# Antibody Fv designs against Atlauavirus glutaredoxin

A lone arginine, on a loop just past a helix, marks one end of this site on glutaredoxin from Atlauavirus. The site runs back along the helix into the preceding loop, and the binder is an antibody Fv.

Target sequence: MYTLYSKLNCSHCKAIENVFDLKNIPYTKKTLGLDFTKVEFMEQFGRTTFPRVVSNEGVVLGGASETVKILKEQGIL

Starting Fv: VH: QVQLVQSGSEVKKPGASVTVSCKASGYTFTKRGIHWVRQAPGQGLEWIGWINPANGETNYGQKFEDRVSMTRETSISTAYMELRSLRSDDTAVYYCLTLPFSPNSLNAYWGQGTLVTVSS VL: DIQMTQSPSTLSASVGDRVTITCRASQTIYIQLAWYQQKPGKAPNILIYKASNLINGVPARFSGGGSGTEFTLTISGLQPDDFATYYCQQLYSVHLTFGQGTKVEIK

Modelled complex:
């Protein structure tokens, strides 16, 4: 199960959500302001952009494009 | 138990620099950001900046951007704040702190404070 | 930066009173607000995080509420130990900001 760190009005966030939904990949979505703060995001990921996807084992896959690439290489997509 | 222990008080002349240290214990130093806040006598709390100990990234308040440097030494779990070109209105108690970061461990921890007095 | 405005600046009350302190943010911070108590010569102590979650060990007479831009701290049945200065702090943005403080004084 993956964790998606997202924010409102984020096209790349929606894109990876759509991929996960379409492929029935289980995930939990966390939303900036509701579930975490900008400081918490930066402490976990450094200075970077939304989204960030993390595996159940705690491995950071990256943003939407990086996540799709990795999951294709692993045969999940 | 989480502890933040700061260096002792300082007396400085205008134009000098001061460095305040903040040694952390009781948690993994690189997992929590260190914020610096000051409080002038009889005044409220003013945020100065933040450092991510894992990678050294910083963010400074606009008022301090040209005069402050925040660093850390991960091997001794210590953060540092240097304030340069001191003026008399920099007289304050300076605090380091961590913010709450999980639902079950939501305390903010503050250092004991360091009084910096700037006078001619 | 997100401005935090507390009211009132000073509040006079008696032991046993119910007091309410208000904190207003210049933009939405969702629920990302903390409340602190500070006594003279001491560092602040956190009371409430994420608007309404009481920190472990804080007396139940303290409660927090609100979301978005308007928040409250309420002390029900004020005790002698509660005469102090209270600050709100937004946790939402990187550039953290505090309210200017509310001093609760004995009447």
């Amino acid at each position: 199960m993956y964790t998606l760190y997202s924010k409102l009005n984020c096209s790349h966030c929606k894109a990876i959500e759509n991929v996960f939904d379409l492929k029935n990949i289980p995930y939990t979505k966390k939303t900036l302001g509701l579930d975490f703060t900008k400081v918490e995001f930066m402490e976990q990921f450094g200075r970077t952009t939304f989204p960030r996807v993390v595996s159940n084992e705690g491995v950071v896959l990256g943003g939407a494009s990086e996540t799709v690439k990795i999951l294709k290489e692993q045969g999940i997509l | 138990q989480v502890q933040l222990v700061q260096s002792g008080s300082e007396v400085k002349k205008p134009g000098a620099s001061v460095t305040v240290s903040c040694k952390a214990s009781g948690y993994t130093f690189t997992k929590r950001g260190i914020h610096w806040v000051r409080q002038a006598p009889g005044q409220g709390l003013e945020w100065i900046g933040w450092i991510n100990p894992a990678n050294g990234e910083t963010n400074y308040g606009q008022k301090f951007e040209d005069r402050v440097s925040m660093t850390r030494e991960t091997s001794i779990s210590t953060a540092y704040m240097e304030l340069r070109s001191l003026r008399s209105d920099d007289t304050a108690v300076y605090y380091c702190l961590t913010l709450p970061f999980s639902p079950n461990s939501l305390n903010a921890y503050w250092g004991q404070g360091t009084l910096v007095t700037v006078s001619s | 930066d997100i401005q935090m405005t507390q009211s009132p600046s000073t509040l006079s009350a008696s032991v046993g009173d119910r007091v309410t302190i208000t904190c207003r943010a210049s933009q939405t911070i969702y629920i990302q607000l903390a409340w602190y108590q500070q006594k003279p010569g001491k560092a602040p102590n956190i009371l409430i995080y994420k608007a309404s979650n009481l920190i472990n060990g804080v007396p139940a007479r303290f409660s927090g509420g609100g979301s978005g831009t308007e928040f409250t701290l309420t002390i029900s049945g004020l005790q002698p130990d509660d005469f102090a200065t209270y600050y709100c702090q937004q946790l939402y943005s990187v550039h953290l900001t505090f309210g200017q403080g509310t001093k609760v004084e004995i009447k």

All structures and effects on binding here are computed predictions, not measurements. Binder residues carry the prefix VH or VL and are numbered sequentially along each chain; unprefixed residues are the target's.

At the start, VH W50 lies against V39, M42 and E43 in the helix, and the VH G33 backbone hydrogen-bonds to E43. VH E57, VH T58 and VH N59 hydrogen-bond to the arginine, R47. VL Y30 and VL Q32 cover the loop around target G33, while VL Y92 and VL V94 meet K38. Each design is built on and compared with the template, the best design so far.

Design 1. Provided VH H35Y, VH W50N and VH F101G are present, the binder's hold is predicted to loosen. In the template, VH W50 covers the helix, while VH H35 and VH F101 graze V39 and E40 respectively. The mutant cannot be placed reliably. Losing the tryptophan's broad face is a plausible cause, though not an isolated one.

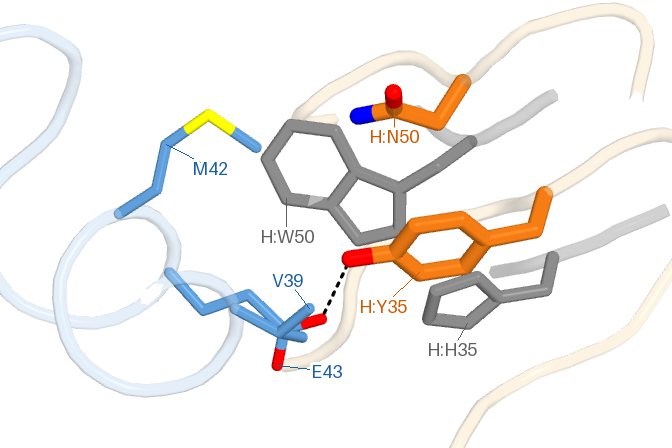
VH W50N and VH H35Y near V39, M42 and E43, with old side chains gray, new ones orange and target residues blue. These views use one predicted model apiece and draw its polar contacts as dashes; only those that persist from model to model count as bonds in the text.

Design 2. Against the target, VL S93N with VL L96Y makes for a far worse predicted binder. These CDR-L3 positions contribute little directly: VL S93 skims V39, and VL L96 has no lasting contact. The mutant's placement is uncertain, and the old contacts do not explain the drop.

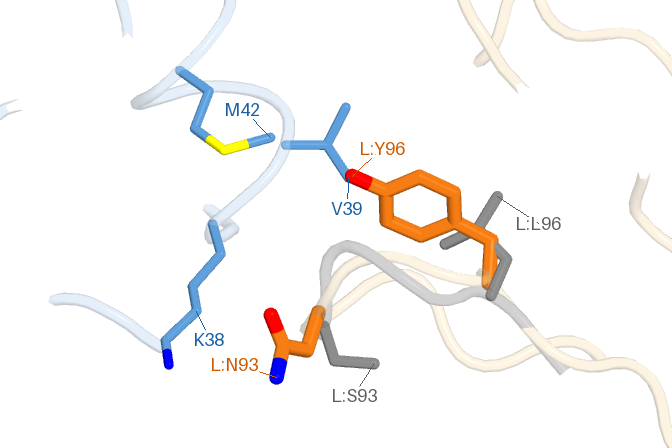
VL S93N and VL L96Y near K38, V39 and M42.

Design 3. Once VL Y30S and VL K50H are made, the binder is expected to grip more loosely than the template does. The VL Y30 ring rests on target G33 and L34, whereas VL K50 only brushes D35. No dependable model of the mutant emerges, but serine probably cannot cover the loop as a ring does.

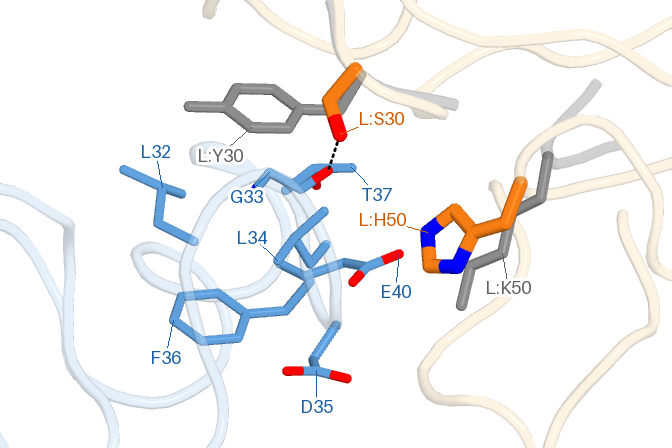
VL Y30S and VL K50H with target L32 through T37 and E40.

Design 4. For binding, VH N52L with VL Q32A is predicted to be beneficial. VH L52 settles against E43, which the asparagine hardly reached. VL A32 gives up the glutamine's hydrogen bond to the target G33 backbone and most of its packing. However, VL I31 now forms a backbone hydrogen bond with that glycine and leans on L34, and VL Y49 hydrogen-bonds to T37. VH W50 loses contact with E43. Either a reseated CDR-L1 or the leucine's packing could account for the gain. This becomes the template.

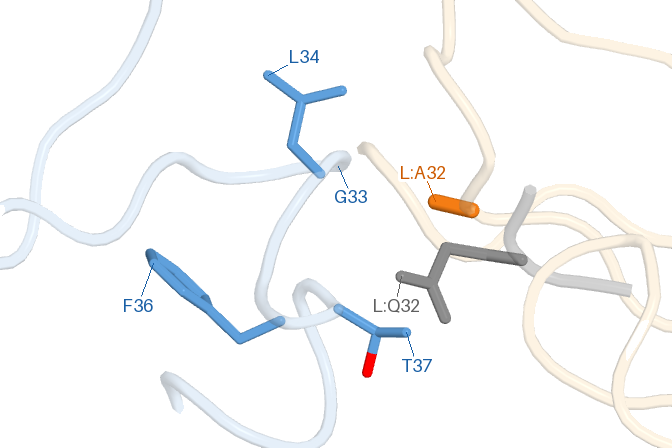
VL Q32A beside target G33, L34, F36 and T37.

Design 5. With VH L52H, VL I31N and VL A32L present, the modelled hold loosens greatly. The mutations replace the leucine against E43 and the isoleucine against L34 with polar residues, and put a branched side chain near target G33 and T37. Lost nonpolar packing or crowding could be responsible, but the new contacts are unresolved.

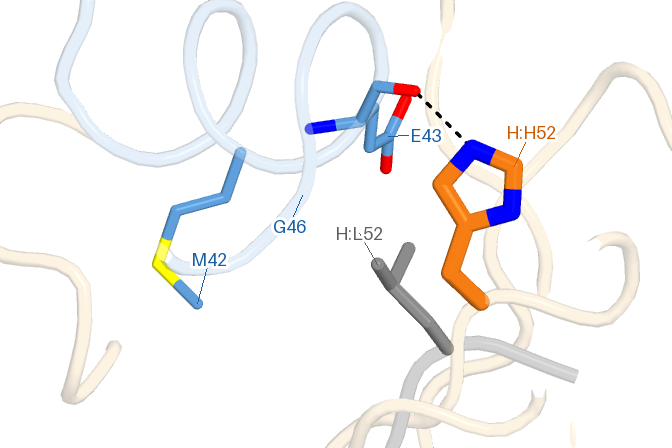
VH L52H near M42, E43 and G46.

Design 6. VH R32G, VH L99A and VL Y92L together make for a far worse predicted binder. In the template, VL Y92 lies on target L32 and G33, VH L99 meets V39, and VH R32 just reaches E43. All the replacements are smaller, which suggests lost packing, although the mutant has no trustworthy placement.

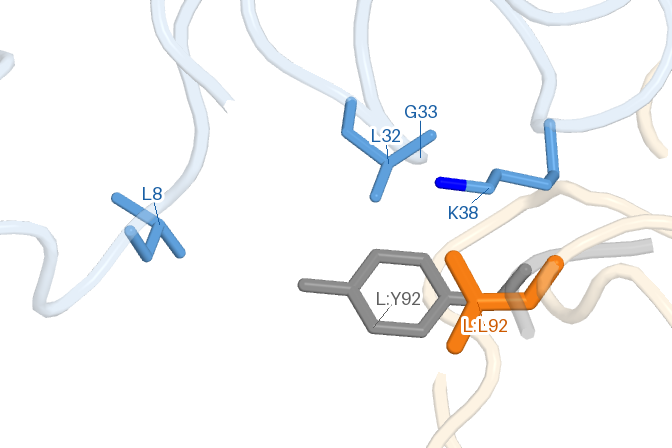
VL Y92L with target L8, L32, G33 and K38.

Design 7. Once VL Y30F is made, the binder is expected to grip about as tightly as the template. Phenylalanine covers target L8, G33 and L34 just as tyrosine does, so the hydroxyl appears dispensable. The template keeps tyrosine.

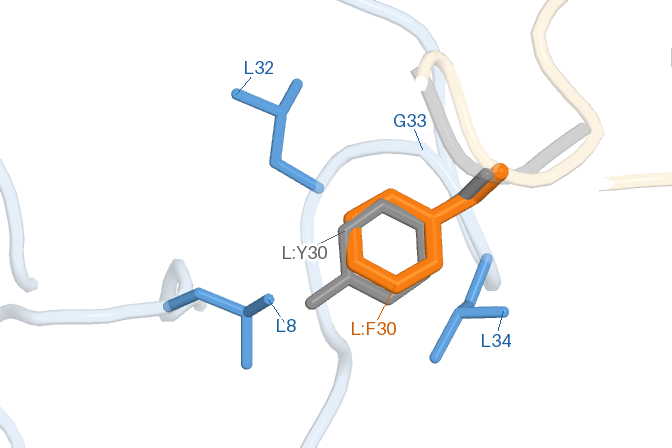
VL Y30F with target L8, L32, G33 and L34.

Design 8. For predicted binding, combining VH G33Y, VH L99F and VL I29K is very harmful. The VH G33 backbone is close enough to hydrogen-bond to E43, so a tyrosine there may not fit. VH F99 adds bulk where leucine meets V39, and VL K29 brings charge to a position that skims target G33. The modelled complex is too uncertain to distinguish these possibilities.

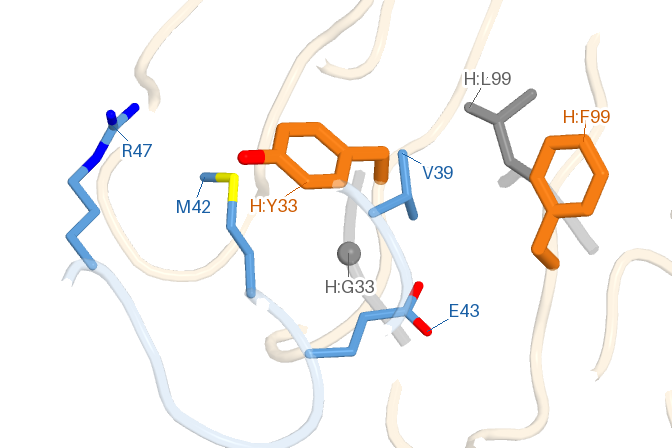
VH G33Y and VH L99F near V39, M42, E43 and R47.

Design 9. Provided VH E57D, VL A32M and VL V94L are present, the hold is predicted to tighten. VH D57 trades a hydrogen bond to the R47 backbone for a salt bridge with its side chain. VL M32 lies along target G33 through T37, a stretch that alanine scarcely reached; its flexible, unbranched chain may follow the loop better than the leucine of design 5. VL L94 keeps the valine's contact with K38 but not with M42. Elsewhere, VH R32 gains a salt bridge with E43, while VL Y49, VL K50 and VL L91 lose contacts with T37. No single mutation can be credited, and all enter the template.

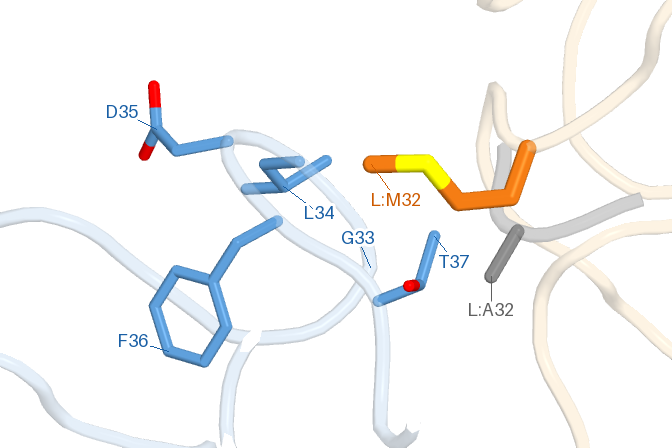
VL A32M beside target G33, L34, D35, F36 and T37.

Design 10. VL Y30F, made on the new template, leaves the binder essentially unchanged in prediction. Either ring rests on target L8, G33 and L34, again suggesting that the aromatic surface is what counts. The mutation is not kept.

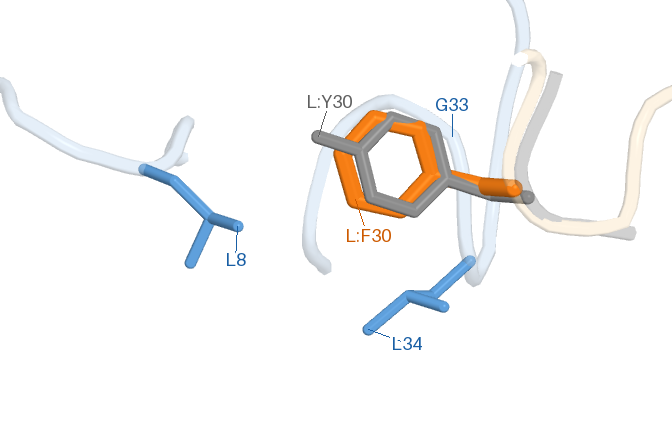
VL Y30F with target L8, G33 and L34.

Design 11. Once VL I29V is made, the binder is expected to grip more tightly than the template. Isoleucine only grazes target G33, and valine has no persistent contact, but VL Y92 gains a backbone hydrogen bond with K38. The effect seems indirect, perhaps because a smaller side chain lets the VL loops settle. Valine is carried forward.

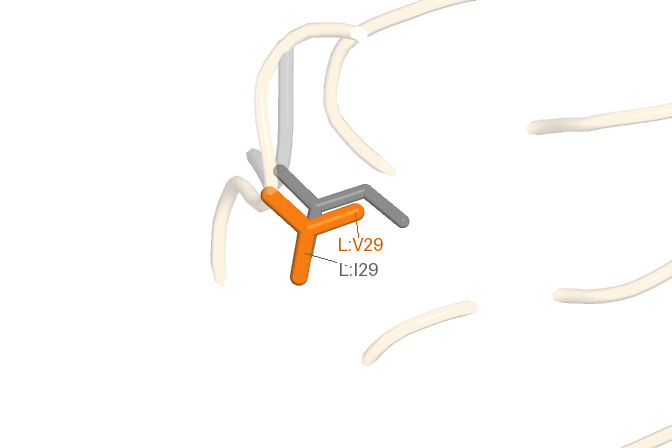
VL I29V, with no target residue close enough to draw.

Design 12. For binding, VH P100I is computed to be beneficial. The CDR-H3 proline brushes E40, while isoleucine stays largely clear of the target. Around it, VH H35 and VH F101 close onto V39, and VH D57 reaches M42. Replacing a rigid proline may let the loop shift, and the added packing apparently outweighs the loss of E40's hydrogen bond with VL Y49 and salt bridge with VL K50. This becomes the template.

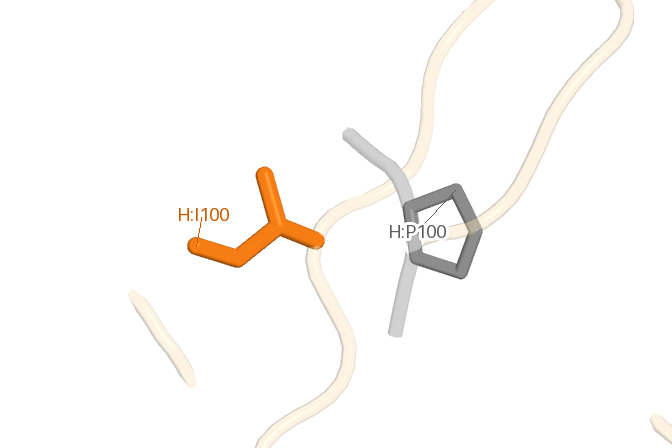
VH P100I, with no target residue close enough to draw.

Design 13. Provided VL S93N is present, the predicted hold stays about the same. Both side chains merely skim K38 and V39, although VL Y92 loses its packing against K38. This points toward VL L96Y as the problem in design 2, with the caveat that the template has since changed. Serine stays.

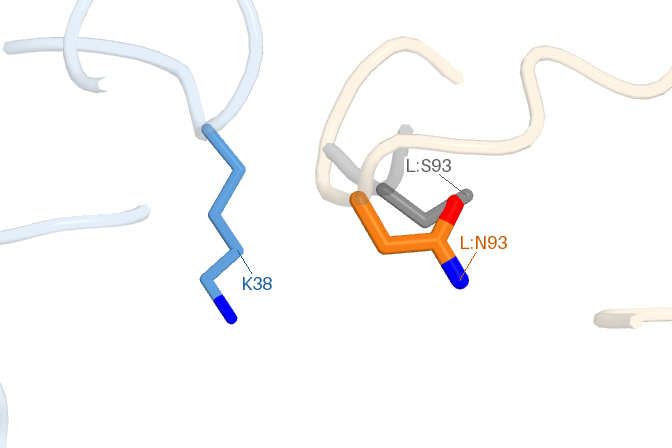
VL S93N near K38.

Design 14. Against the target, VH R32E with VH L99Q makes for a far worse predicted binder. The arginine's salt bridge to E43 gives way to a negative charge beside that glutamate, so repulsion is a likely contributor. VH Q99, like the leucine, hardly meets E43, but may matter indirectly. VH L52 also comes off M42, and VH F101 off V39.

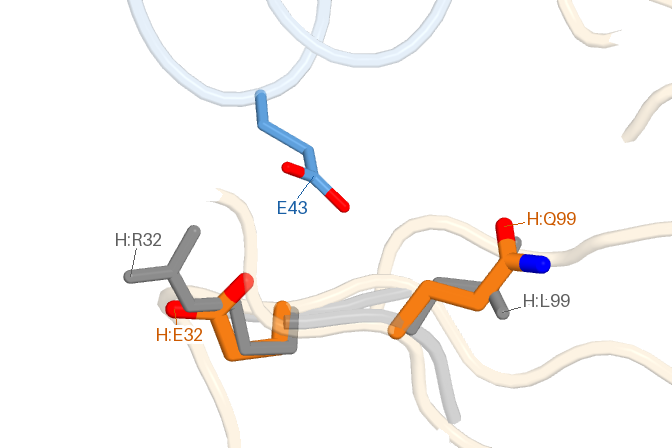
VH R32E and VH L99Q near E43.

Design 15. Once VH F101M, VL I31T and VL Y92E are made, the expected grip is far looser than the template's. VH M101 loses the ring's packing on V39 and E40. VL T31 loses L34 and the backbone hydrogen bond to target G33. VL E92 forms a salt bridge with K38, but gives up the tyrosine's backbone bond there and its packing on target L32, G33 and K38. Other contacts with L8, V39 and M42 also go. The new charge pair seems unable to repay so much lost fit.

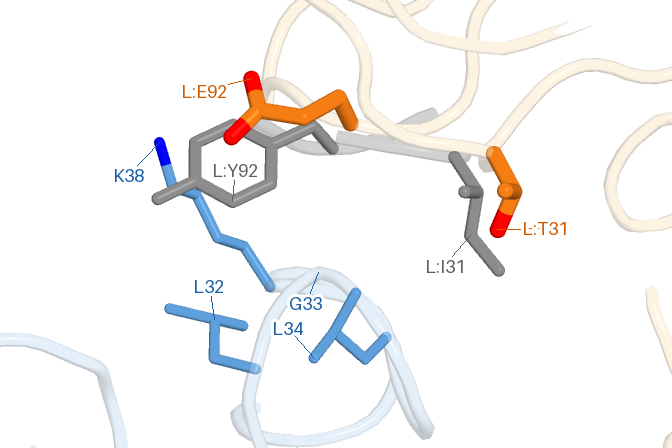
VL Y92E and VL I31T with target L32, G33, L34 and K38.

Design 16. For binding, VL V29A is predicted to be inconsequential. Either residue has at most marginal contact with target G33. Together with design 11, this suggests that a small nonpolar side chain is enough here. The template keeps valine.

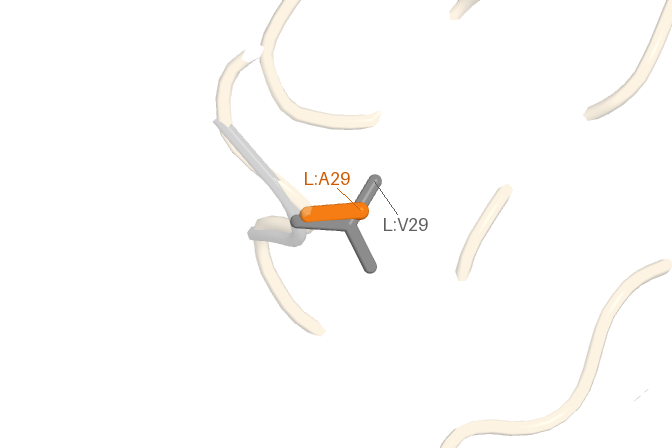
VL V29A, with no target residue close enough to draw.

Design 17. With VH D57W and VL L91Y present, the modelled hold loosens sharply. Tryptophan spreads over M42, G46 and R47 but forfeits the R47 salt bridge, and VL Y91 presses on T37, which leucine only brushed. VH H35 and VH F101 leave V39, and VL K50 loses its hydrogen bond to the D35 backbone. The extra bulk may displace contacts worth more than those it adds.

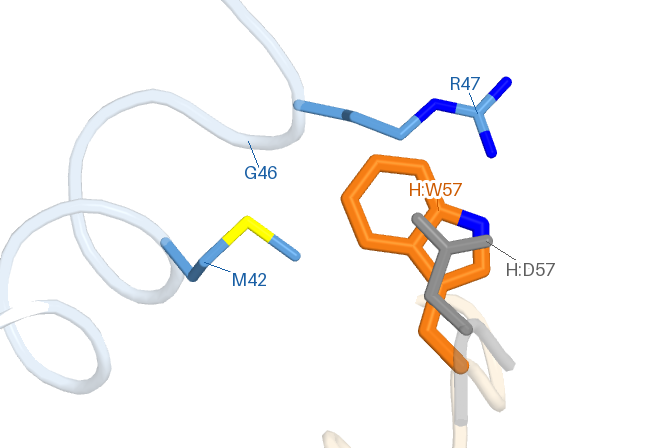
VH D57W with M42, G46 and R47.

Design 18. VL Y49K with VL Y92F makes for a worse predicted binder. VL F92 retains the tyrosine's packing and its backbone bond with K38. The framework residue VL Y49 grazes T37 and E40, and lysine makes no lasting contact. VH D57 gains packing on R47, but it and VH L52 leave M42, and VH F101 leaves V39. The local contacts do not reveal which mutation causes this shift.

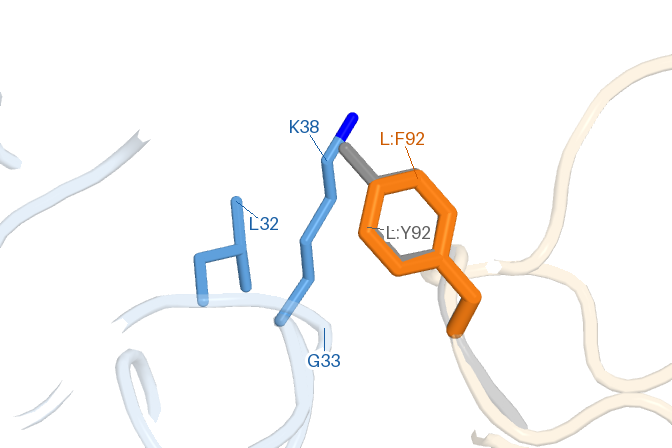
VL Y92F with target L32, G33 and K38.

The best overall is design 12, predicted to bind far better than the start and with a confidently modelled interface. It carries VH N52L, VH E57D, VH P100I, VL I29V, VL Q32M and VL V94L.

Final Fv: VH: QVQLVQSGSEVKKPGASVTVSCKASGYTFTKRGIHWVRQAPGQGLEWIGWILPANGDTNYGQKFEDRVSMTRETSISTAYMELRSLRSDDTAVYYCLTLIFSPNSLNAYWGQGTLVTVSS VL: DIQMTQSPSTLSASVGDRVTITCRASQTVYIMLAWYQQKPGKAPNILIYKASNLINGVPARFSGGGSGTEFTLTISGLQPDDFATYYCQQLYSLHLTFGQGTKVEIK

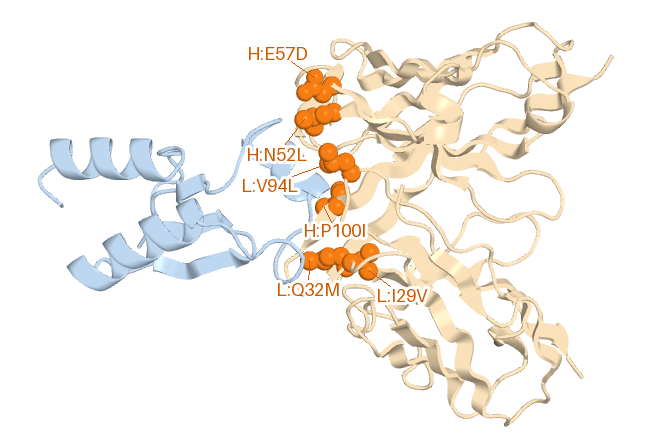
The final complex, with the target pale blue, the binder pale orange and side chains that differ from the start as orange spheres.

On this target, the predictions favor nonpolar cover over the helix, flanked by matched charges. VH H35, VH W50, VH L52, VH F101, VL L94 and VL L96 enclose the patch formed by V39 and M42. Beside it, E43 pairs with the positive VH R32 and the VH G33 backbone, and R47 with the short, acidic VH D57.

Along the target's loop, they favor an aromatic ring at VL 30, a flexible nonpolar chain at VL 32, and VL I31 and VL Y92 for combined packing and backbone hydrogen bonds. Away from direct contact, they prefer valine or alanine at VL 29 and isoleucine over proline at VH 100.

The choices they disfavor, all inferred from combined mutations, are an acid at VH 32, large rings at VH 33, VH 57, VL 91 or VL 96, and removal of the aromatic side chains covering the helix and loop.